Nanobody variants against a Bacillota PASTA domain-containing protein

The target is a PASTA domain-containing protein from Bacillota.

Target sequence: MDDIIDGLPETTNGKGVARNFESTGDFEQTIRDFDALNPIDVKEIQTKYGSGKVGKLSDGTTVVARPGSTTGGATLEIRVSNRKVYKIRY

Starting nanobody, numbered sequentially along the chain: EVQVVESGGGLVQPGGSLRLSCAASGFTSSYYIDVIAWYRQAPGNQHERVAIIFYDGNTKYRDSVKGRFTISRDNAKNTGYLQMNSLKSEDTAVYYCATELQPLTDDYYNQDYWGQGTQVTVSS

In silico complex, binder last:
Amino acid sequence: MDDIIDGLPETTNGKGVARNFESTGDFEQTIRDFDALNPIDVKEIQTKYGSGKVGKLSDGTTVVARPGSTTGGATLEIRVSNRKVYKIRY
Amino acid sequence: EVQVVESGGGLVQPGGSLRLSCAASGFTSSYYIDVIAWYRQAPGNQHERVAIIFYDGNTKYRDSVKGRFTISRDNAKNTGYLQMNSLKSEDTAVYYCATELQPLTDDYYNQDYWGQGTQVTVSS
Repeated sequence: MDDIIDGLPETTNGKGVARNFESTGDFEQTIRDFDALNPIDVKEIQTKYGSGKVGKLSDGTTVVARPGSTTGGATLEIRVSNRKVYKIRY
Repeated sequence: EVQVVESGGGLVQPGGSLRLSCAASGFTSSYYIDVIAWYRQAPGNQHERVAIIFYDGNTKYRDSVKGRFTISRDNAKNTGYLQMNSLKSEDTAVYYCATELQPLTDDYYNQDYWGQGTQVTVSS
């Protein structure tokens, strides 16, 4: 987990359960980062911004790749638990 | 059903001020609003991001509005605000509020909600 956010600037300072980070690239990079986590049970999801993906990691972590978001770009969401969520904004 | 409603738009002279509000409702206490963002669209243009505020209060602004616009939020009321000062004719647009809800349960369905927009017109 720390490897995926290592070196990325964080835009939040810890009052919520979700930590937000900035990365570079577009939705293609978002998908590459999603795939690099080696998720299983991968399914296509429909979002208001277009098709995305959802999957599970071996420890039960849920990962979601979306082509858009309220911050304007693609987003990789990593839900380790209900209280530990990472959002990478591309 | 989740609803996002903007208010506070109107007609104002150049140099004037308006305060927009964005009220989100229709979700349970199993959610909180991570992101409130203001976008705007003038006729013939694409939507452009004006300002973002995260749950913890951190903000980002479009360069053309820095120093003139201030985004804020009241987390207890699930409401965001955009204080717009020193308004210029190029600020004329429909302003949209977008919210991103963060579930506190294990749920990954669509979390993003957009309002219908409020018109801001800056005209002498």

All structures and binding outcomes here are computed predictions, with no measurements behind them.

1. The first trial is N58F + T105R. In the binder's CDR2, N58 rests against target T11 and hydrogen bonds to its backbone, while in CDR3 the backbone of T105 bonds to target R79. Predicted binding is essentially unchanged. F58 still touches T11 without the hydrogen bond, and the backbone of R105 bonds to target N82 instead, so neither original side chain seems essential. The starting sequence remains the working design.

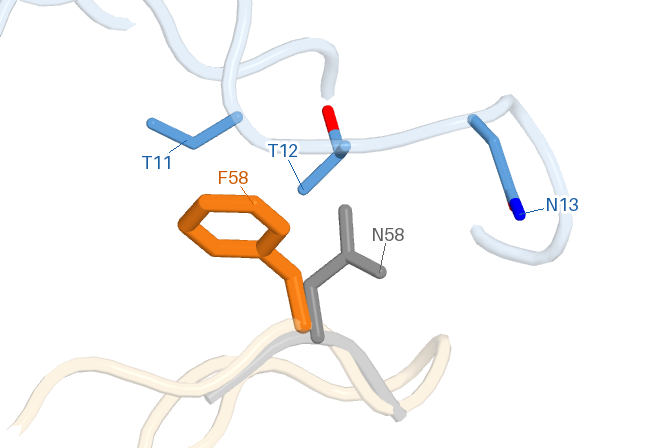
N58F beside target T11, T12 and N13, with the old side chain gray, the new one orange and target residues blue. Only one of the repeated predictions is pictured each time, with dashes for its possible hydrogen bonds; a bond that most other predictions lack is treated as absent in the text.

2. E100D + D112Q alters two CDR3 acids. E100 forms salt bridges with target R66, K87 and R89, while D112 pairs with R66 and hydrogen bonds to target K48, Y49 and T70. Predicted binding is greatly reduced. The variant has no reliable modelled placement, so its contacts are unknown. Shortening one acid and neutralizing the other plausibly spoils the match to this basic patch.

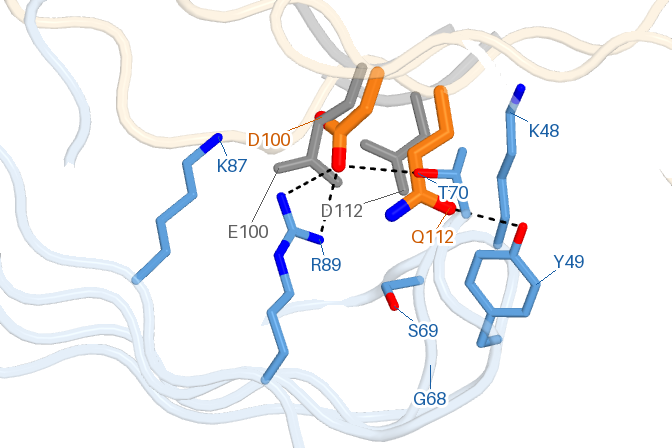
E100D and D112Q among target K48, Y49, T70, K87 and R89.

3. In F54Q + Q102T, the CDR2 ring being replaced lies against target T11, T12, N20 and T71, and the CDR3 glutamine touches target A18 and bonds to K87. Predicted binding stays about level, and neither mutation is kept. Q54 hydrogen bonds to T11 and N20, while T102 retains the K87 bond and meets target V85. These gains may offset lost packing, including that of binder I52 on target T71.

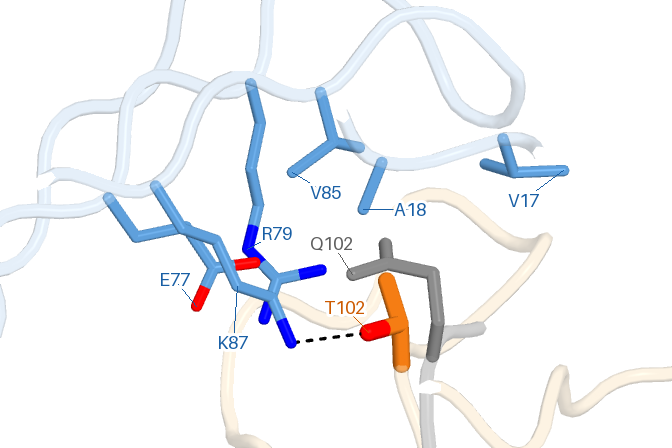
Q102T near target A18, V85 and K87.

4. F54H + D112I replaces the ring beside target T12 and N20, along with the aspartate that engages target Y49, R66 and T70. The result is a far poorer predicted binder, with no dependable bound structure. Isoleucine can form neither a salt bridge nor side-chain hydrogen bonds, which makes D112I the likelier cause, although F54H may contribute.

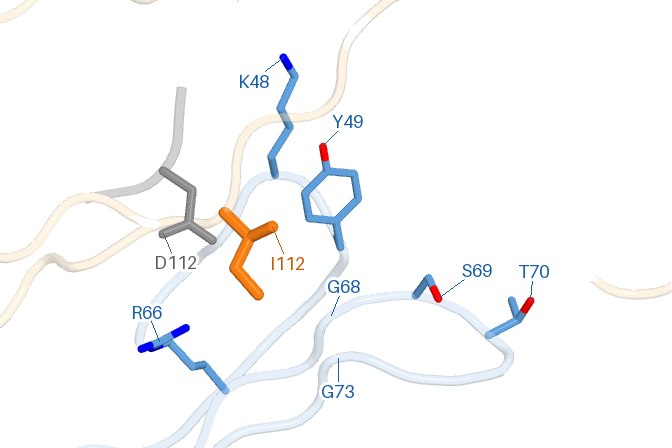
D112I with target K48, Y49, R66 and T70.

5. L104F enlarges a CDR3 residue that touches target V17 and bonds through its backbone to target N82. Predicted binding is little changed, so leucine stays. F104 preserves both contacts, and binder Y108 and Y109 now reach target T62 and I45, respectively. The site appears to have room for a ring without rewarding it.

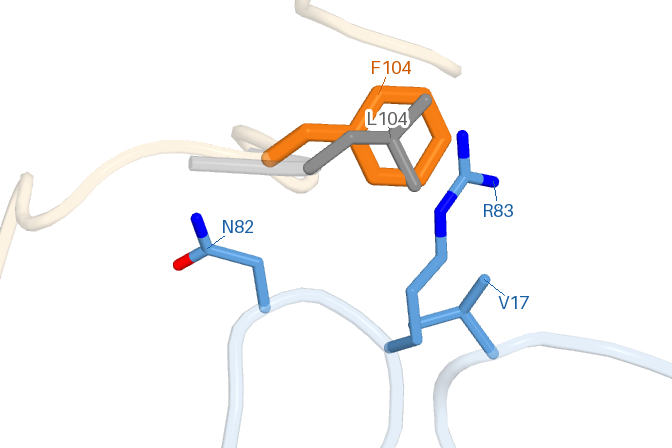
L104F beside target V17, N82 and R83.

6. Q102T + L104D changes the glutamine at target A18 and K87 together with the leucine at target V17 and N82. Predicted binding is improved, and both mutations enter the working design. T102 sits against target V85, while D104 keeps the backbone bond to N82 but leaves V17. Binder D34 gains packing with K87, and Y108 and Y109 make the same additions as in trial 5. Threonine's methyl group may suit the valine, and an acid may suit the basic surroundings, but their effects cannot be separated.

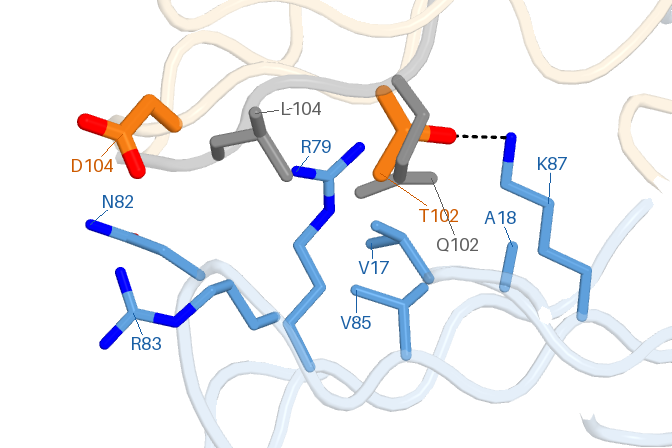
Q102T and L104D with target V17, N82, R83, V85 and K87.

7. A37S + E100Q involves a CDR1 alanine that only grazes target T70 and the glutamate that bridges to target R66, K87 and R89. Predicted binding is sharply reduced, and no trustworthy complex emerges. Glutamine has roughly glutamate's reach without its charge. Losing the salt bridges probably outweighs any relief of repulsion from nearby target E77, though A37S is not tested alone.

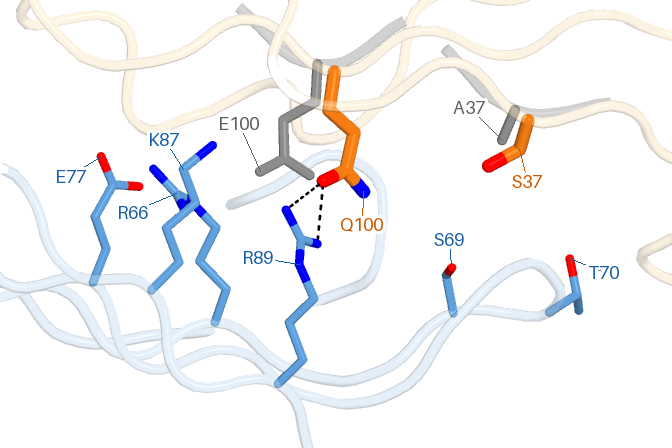
A37S and E100Q near target R66, T70, E77, K87 and R89.

8. F54T + P103Q replaces the CDR2 phenylalanine, now against target T12 and N20, and a CDR3 proline lying on target R79. This variant is a poorer predicted binder. T54 keeps only T12, and Q103 scarcely reaches R79 or target N82. The smaller surface at 54 and the loss of proline's rigidity could each matter, and new contacts from binder Y55 and D56 to target K15 do not make up the difference.

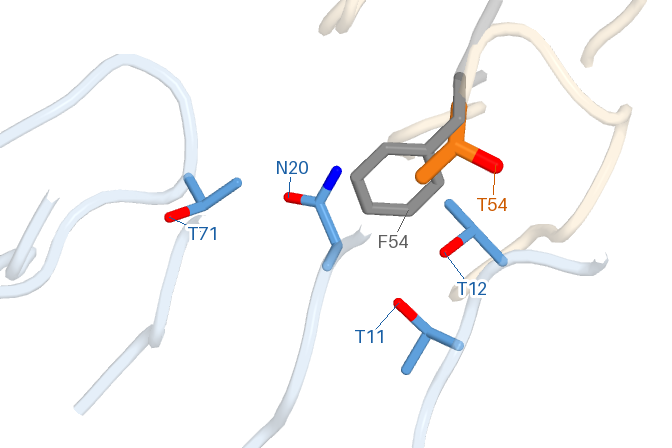
F54T with target T11, T12, N20 and T71.

9. I52V + D112R trims a CDR2 side chain touching target T71 and reverses the charge of the aspartate paired with target R66. Predicted binding is greatly reduced. The pose is too uncertain to read, but an arginine facing R66 would be expected to repel it.

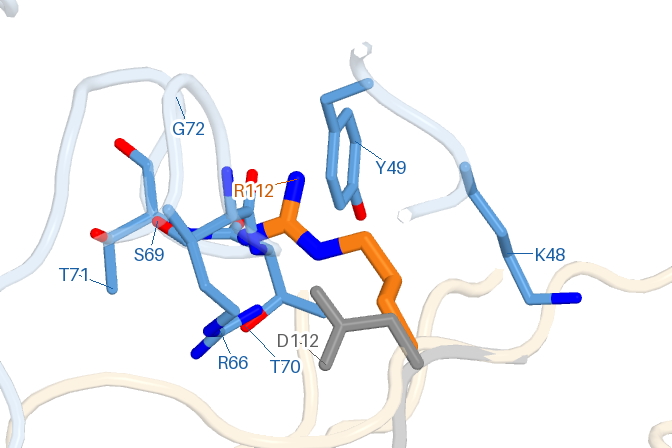
D112R, with the variant overlaid on the earlier design's pose, near target Y49, R66 and T70.

10. D112R alone changes the same aspartate, with its links to target Y49, R66 and T70, and leaves binder I52 intact. It too is a far poorer predicted binder with no settled pose. The mutation is therefore sufficient for a large loss without I52V. Charge reversal is a likely reason, perhaps compounded by arginine's bulk.

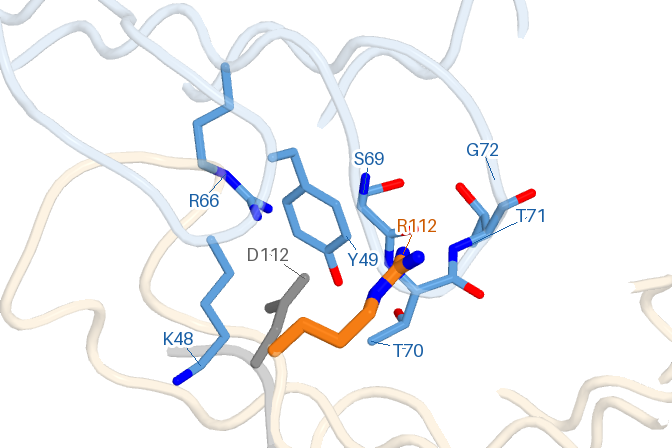
The single D112R variant overlaid on the earlier design's pose, beside target K48, Y49, R66 and T70.

11. N110S shortens a CDR3 residue that has no consistent contact with the target. Predicted binding is improved, and S110 joins the working design. Its side chain hydrogen bonds to target E77 and K87, and its backbone also bonds to E77. Binder P103 gains a backbone bond to target R79. The small hydroxyl side chain probably lets the loop settle against these charged strand residues in a way that asparagine does not.

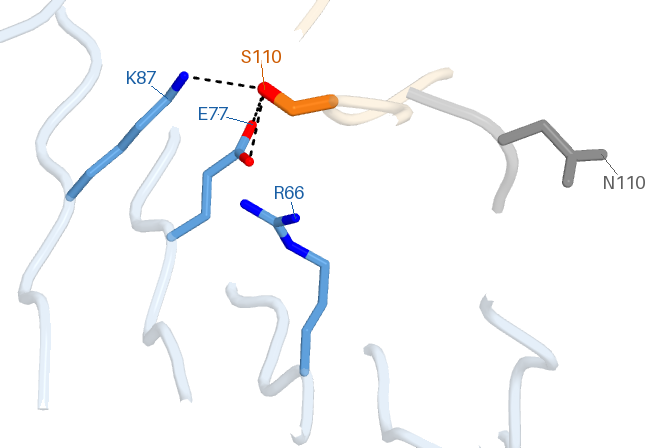
N110S, with the old binder overlaid on the new pose, near target R66, E77 and K87.

12. T105D + S110Q changes the threonine whose backbone bonds to target R79 and the serine that bonds to target E77 and K87. A large reduction in predicted binding follows. Neither new residue holds a steady contact with the target. Glutamine may be too long for the serine's niche, consistent with asparagine's failure to engage there, but T105D could share the blame.

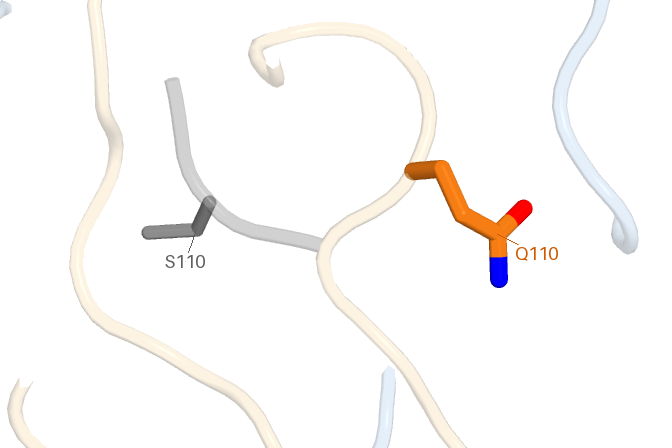
S110Q, with the old binder overlaid on the new pose and no target residue close enough to draw.

13. E100D + S110D shortens the glutamate facing target R66, K87 and R89 and puts an acid in place of the serine at target E77 and K87. Predicted binding is much reduced. D100 keeps the salt bridges but loses the hydrogen bond to target T70. D110 leaves its site and pairs with target K48, possibly because E77 repels it. Salt bridges alone seem unable to substitute for the original hydrogen-bond geometry.

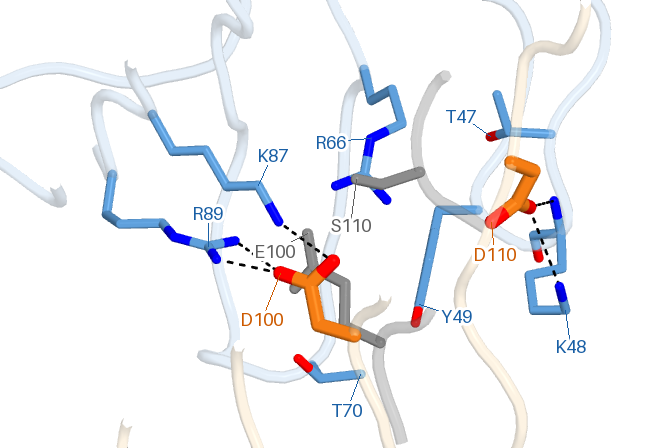
E100D and S110D among target K48, R66, T70, K87 and R89.

14. F54Q + D112E replaces the ring on target T11, T12 and N20 and lengthens the acid at target Y49, R66 and T70. The pair gives a far poorer predicted binder. Q54 makes only a hydrogen bond to T11, whereas E112 keeps the aspartate's interactions and also touches target S69. These contacts do not readily explain so large a loss. F54Q is tolerated in trial 3, which hints at strain from the longer acid, but the background and partner mutation differ.

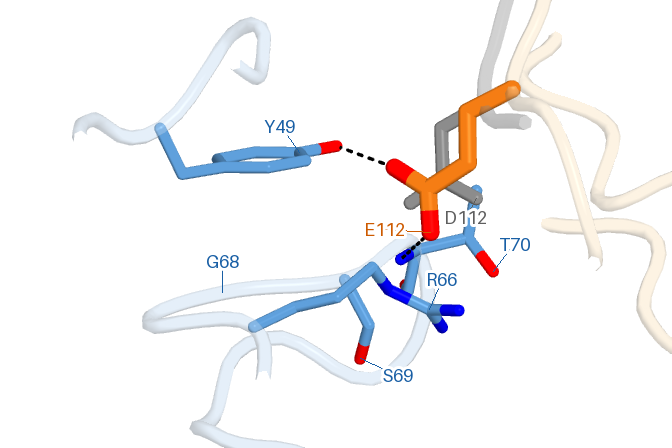
D112E beside target Y49, R66, S69 and T70.

15. D107S removes a CDR3 charge that has no stable target partner in the working design. Predicted binding is effectively unchanged, and the mutation is not carried forward. S107 finds no partner either, suggesting that the loop's acids matter for the specific pairings they make more than for overall charge.

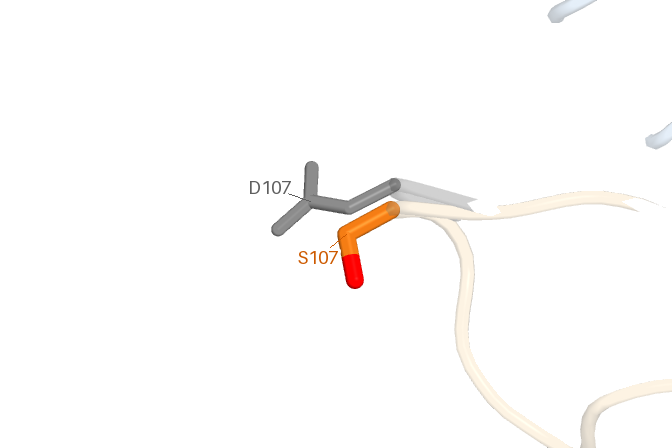
D107S, with no target residue near enough to be shown.

16. P103L + Y108W alters two CDR3 residues whose backbones bond to target R79, with the proline also resting against it. Predicted binding is reduced. L103 touches target N82 instead, W108 only brushes R79, and binder T105 loses its own backbone bond to that arginine. The larger side chains probably disturb the loop shape that presents the backbone to R79.

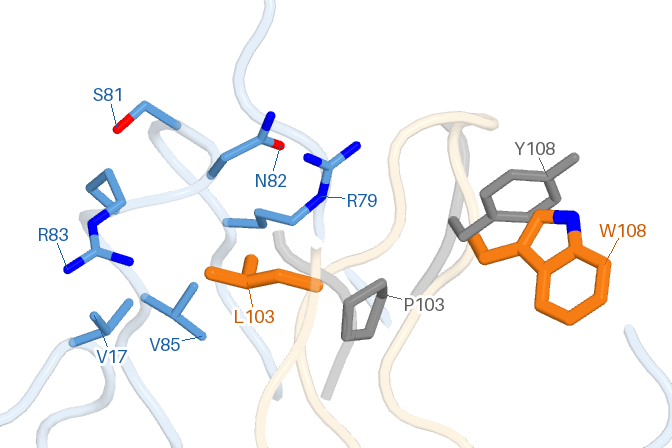
P103L and Y108W near target R79, N82 and V85.

17. A98G + D104L removes a CDR3 methyl group touching target T70 and restores leucine where aspartate now forms a salt bridge with target R83. This is a better predicted binder and becomes the working design. L104 lies against R83 and target V17, with a backbone bond to target N82. G98 hardly contacts T70, but binder framework residue W114 now does. Nonpolar packing at 104, extra room around T70, or both may be responsible.

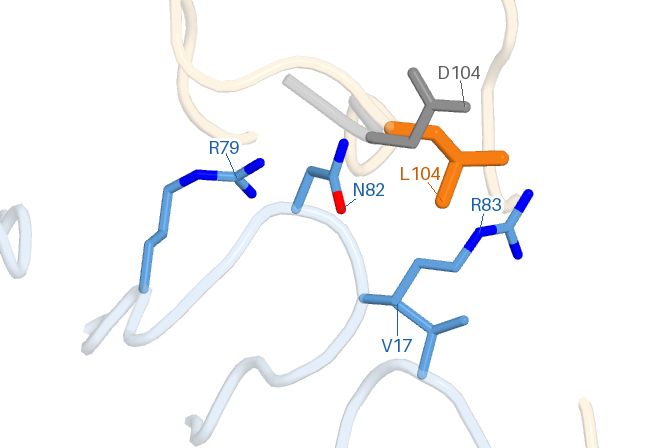
D104L with target V17, R79, N82 and R83.

18. Y32R + D112N changes a CDR1 tyrosine that covers target V17 and A18 and bonds to the V17 backbone, plus the aspartate at target K48, Y49, R66 and T70. Predicted binding is greatly reduced. R32 retains only packing with V17, N112 makes just glancing contacts, and binder E100 loses its hydrogen bond to T70. Asparagine is close to aspartate in size, so the missing charge is a likely cause, though Y32R may add to the loss.

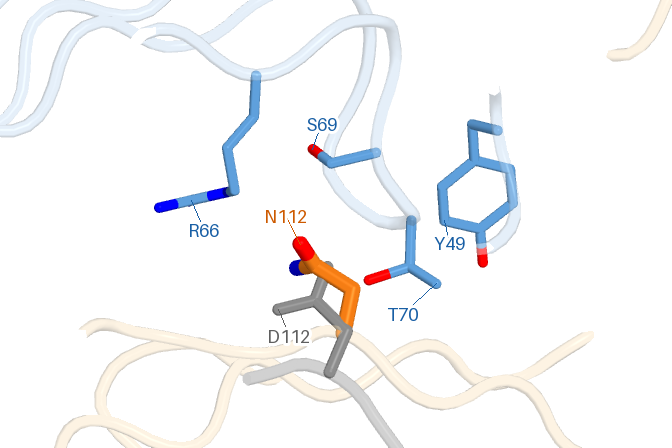
D112N beside target Y49, R66, S69 and T70.

The best design overall is the working design from trial 17, a far better predicted binder than the start, with a confidently modelled interface. It carries A98G + Q102T + N110S, with position 104 back at leucine.

Final sequence: EVQVVESGGGLVQPGGSLRLSCAASGFTSSYYIDVIAWYRQAPGNQHERVAIIFYDGNTKYRDSVKGRFTISRDNAKNTGYLQMNSLKSEDTAVYYCGTELTPLTDDYYSQDYWGQGTQVTVSS

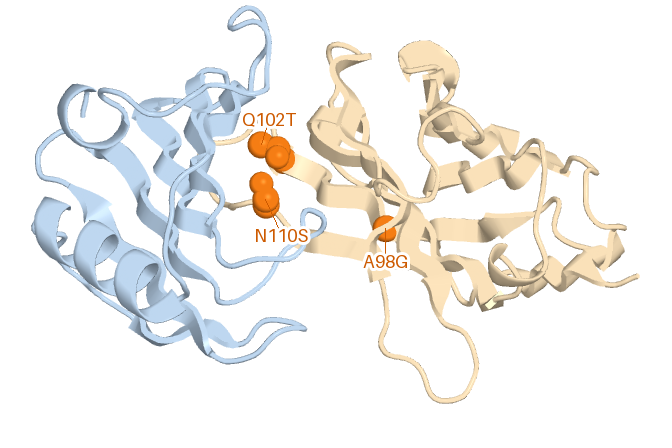
The whole final complex, with the target pale blue, the binder pale orange and side chains that differ from the start as orange spheres.

The predictions favor a binder that places acids precisely against the target's basic strand residues. Binder E100 meets target R66, K87 and R89, binder D34 also pairs with K87 and R89, and binder D112 links target R66 to Y49 and T70. Every variant altering E100 or D112 is a far poorer predicted binder, even with the charge preserved, although only D112R is tested alone. At binder position 110, the predictions favor a small hydroxyl group for target E77 and K87, and this serine is the one gain traced to a single mutation.

Around that polar core, the favored binder has threonine at 102 against target V85, leucine at 104 against target V17 and R83, and glycine at 98 beside target T70, with the gains all coming from paired mutations. Proline at 103 appears to help present the CDR3 backbone to target R79, and phenylalanine at 54 covers target T11, T12 and N20. Binder Y32 holds target V17 and A18, while framework Y39, R49 and W114 contact the target's T70 to G72 loop. Those framework residues and D34 are never varied, so their importance rests on the modelled structure alone.

Binder positions 58 and 107 look tolerant of the replacements tried. The predictions argue against neutralizing, reversing or resizing the acids at 100 and 112, putting a larger or acidic residue at 110, or disturbing the loop where it meets target R79.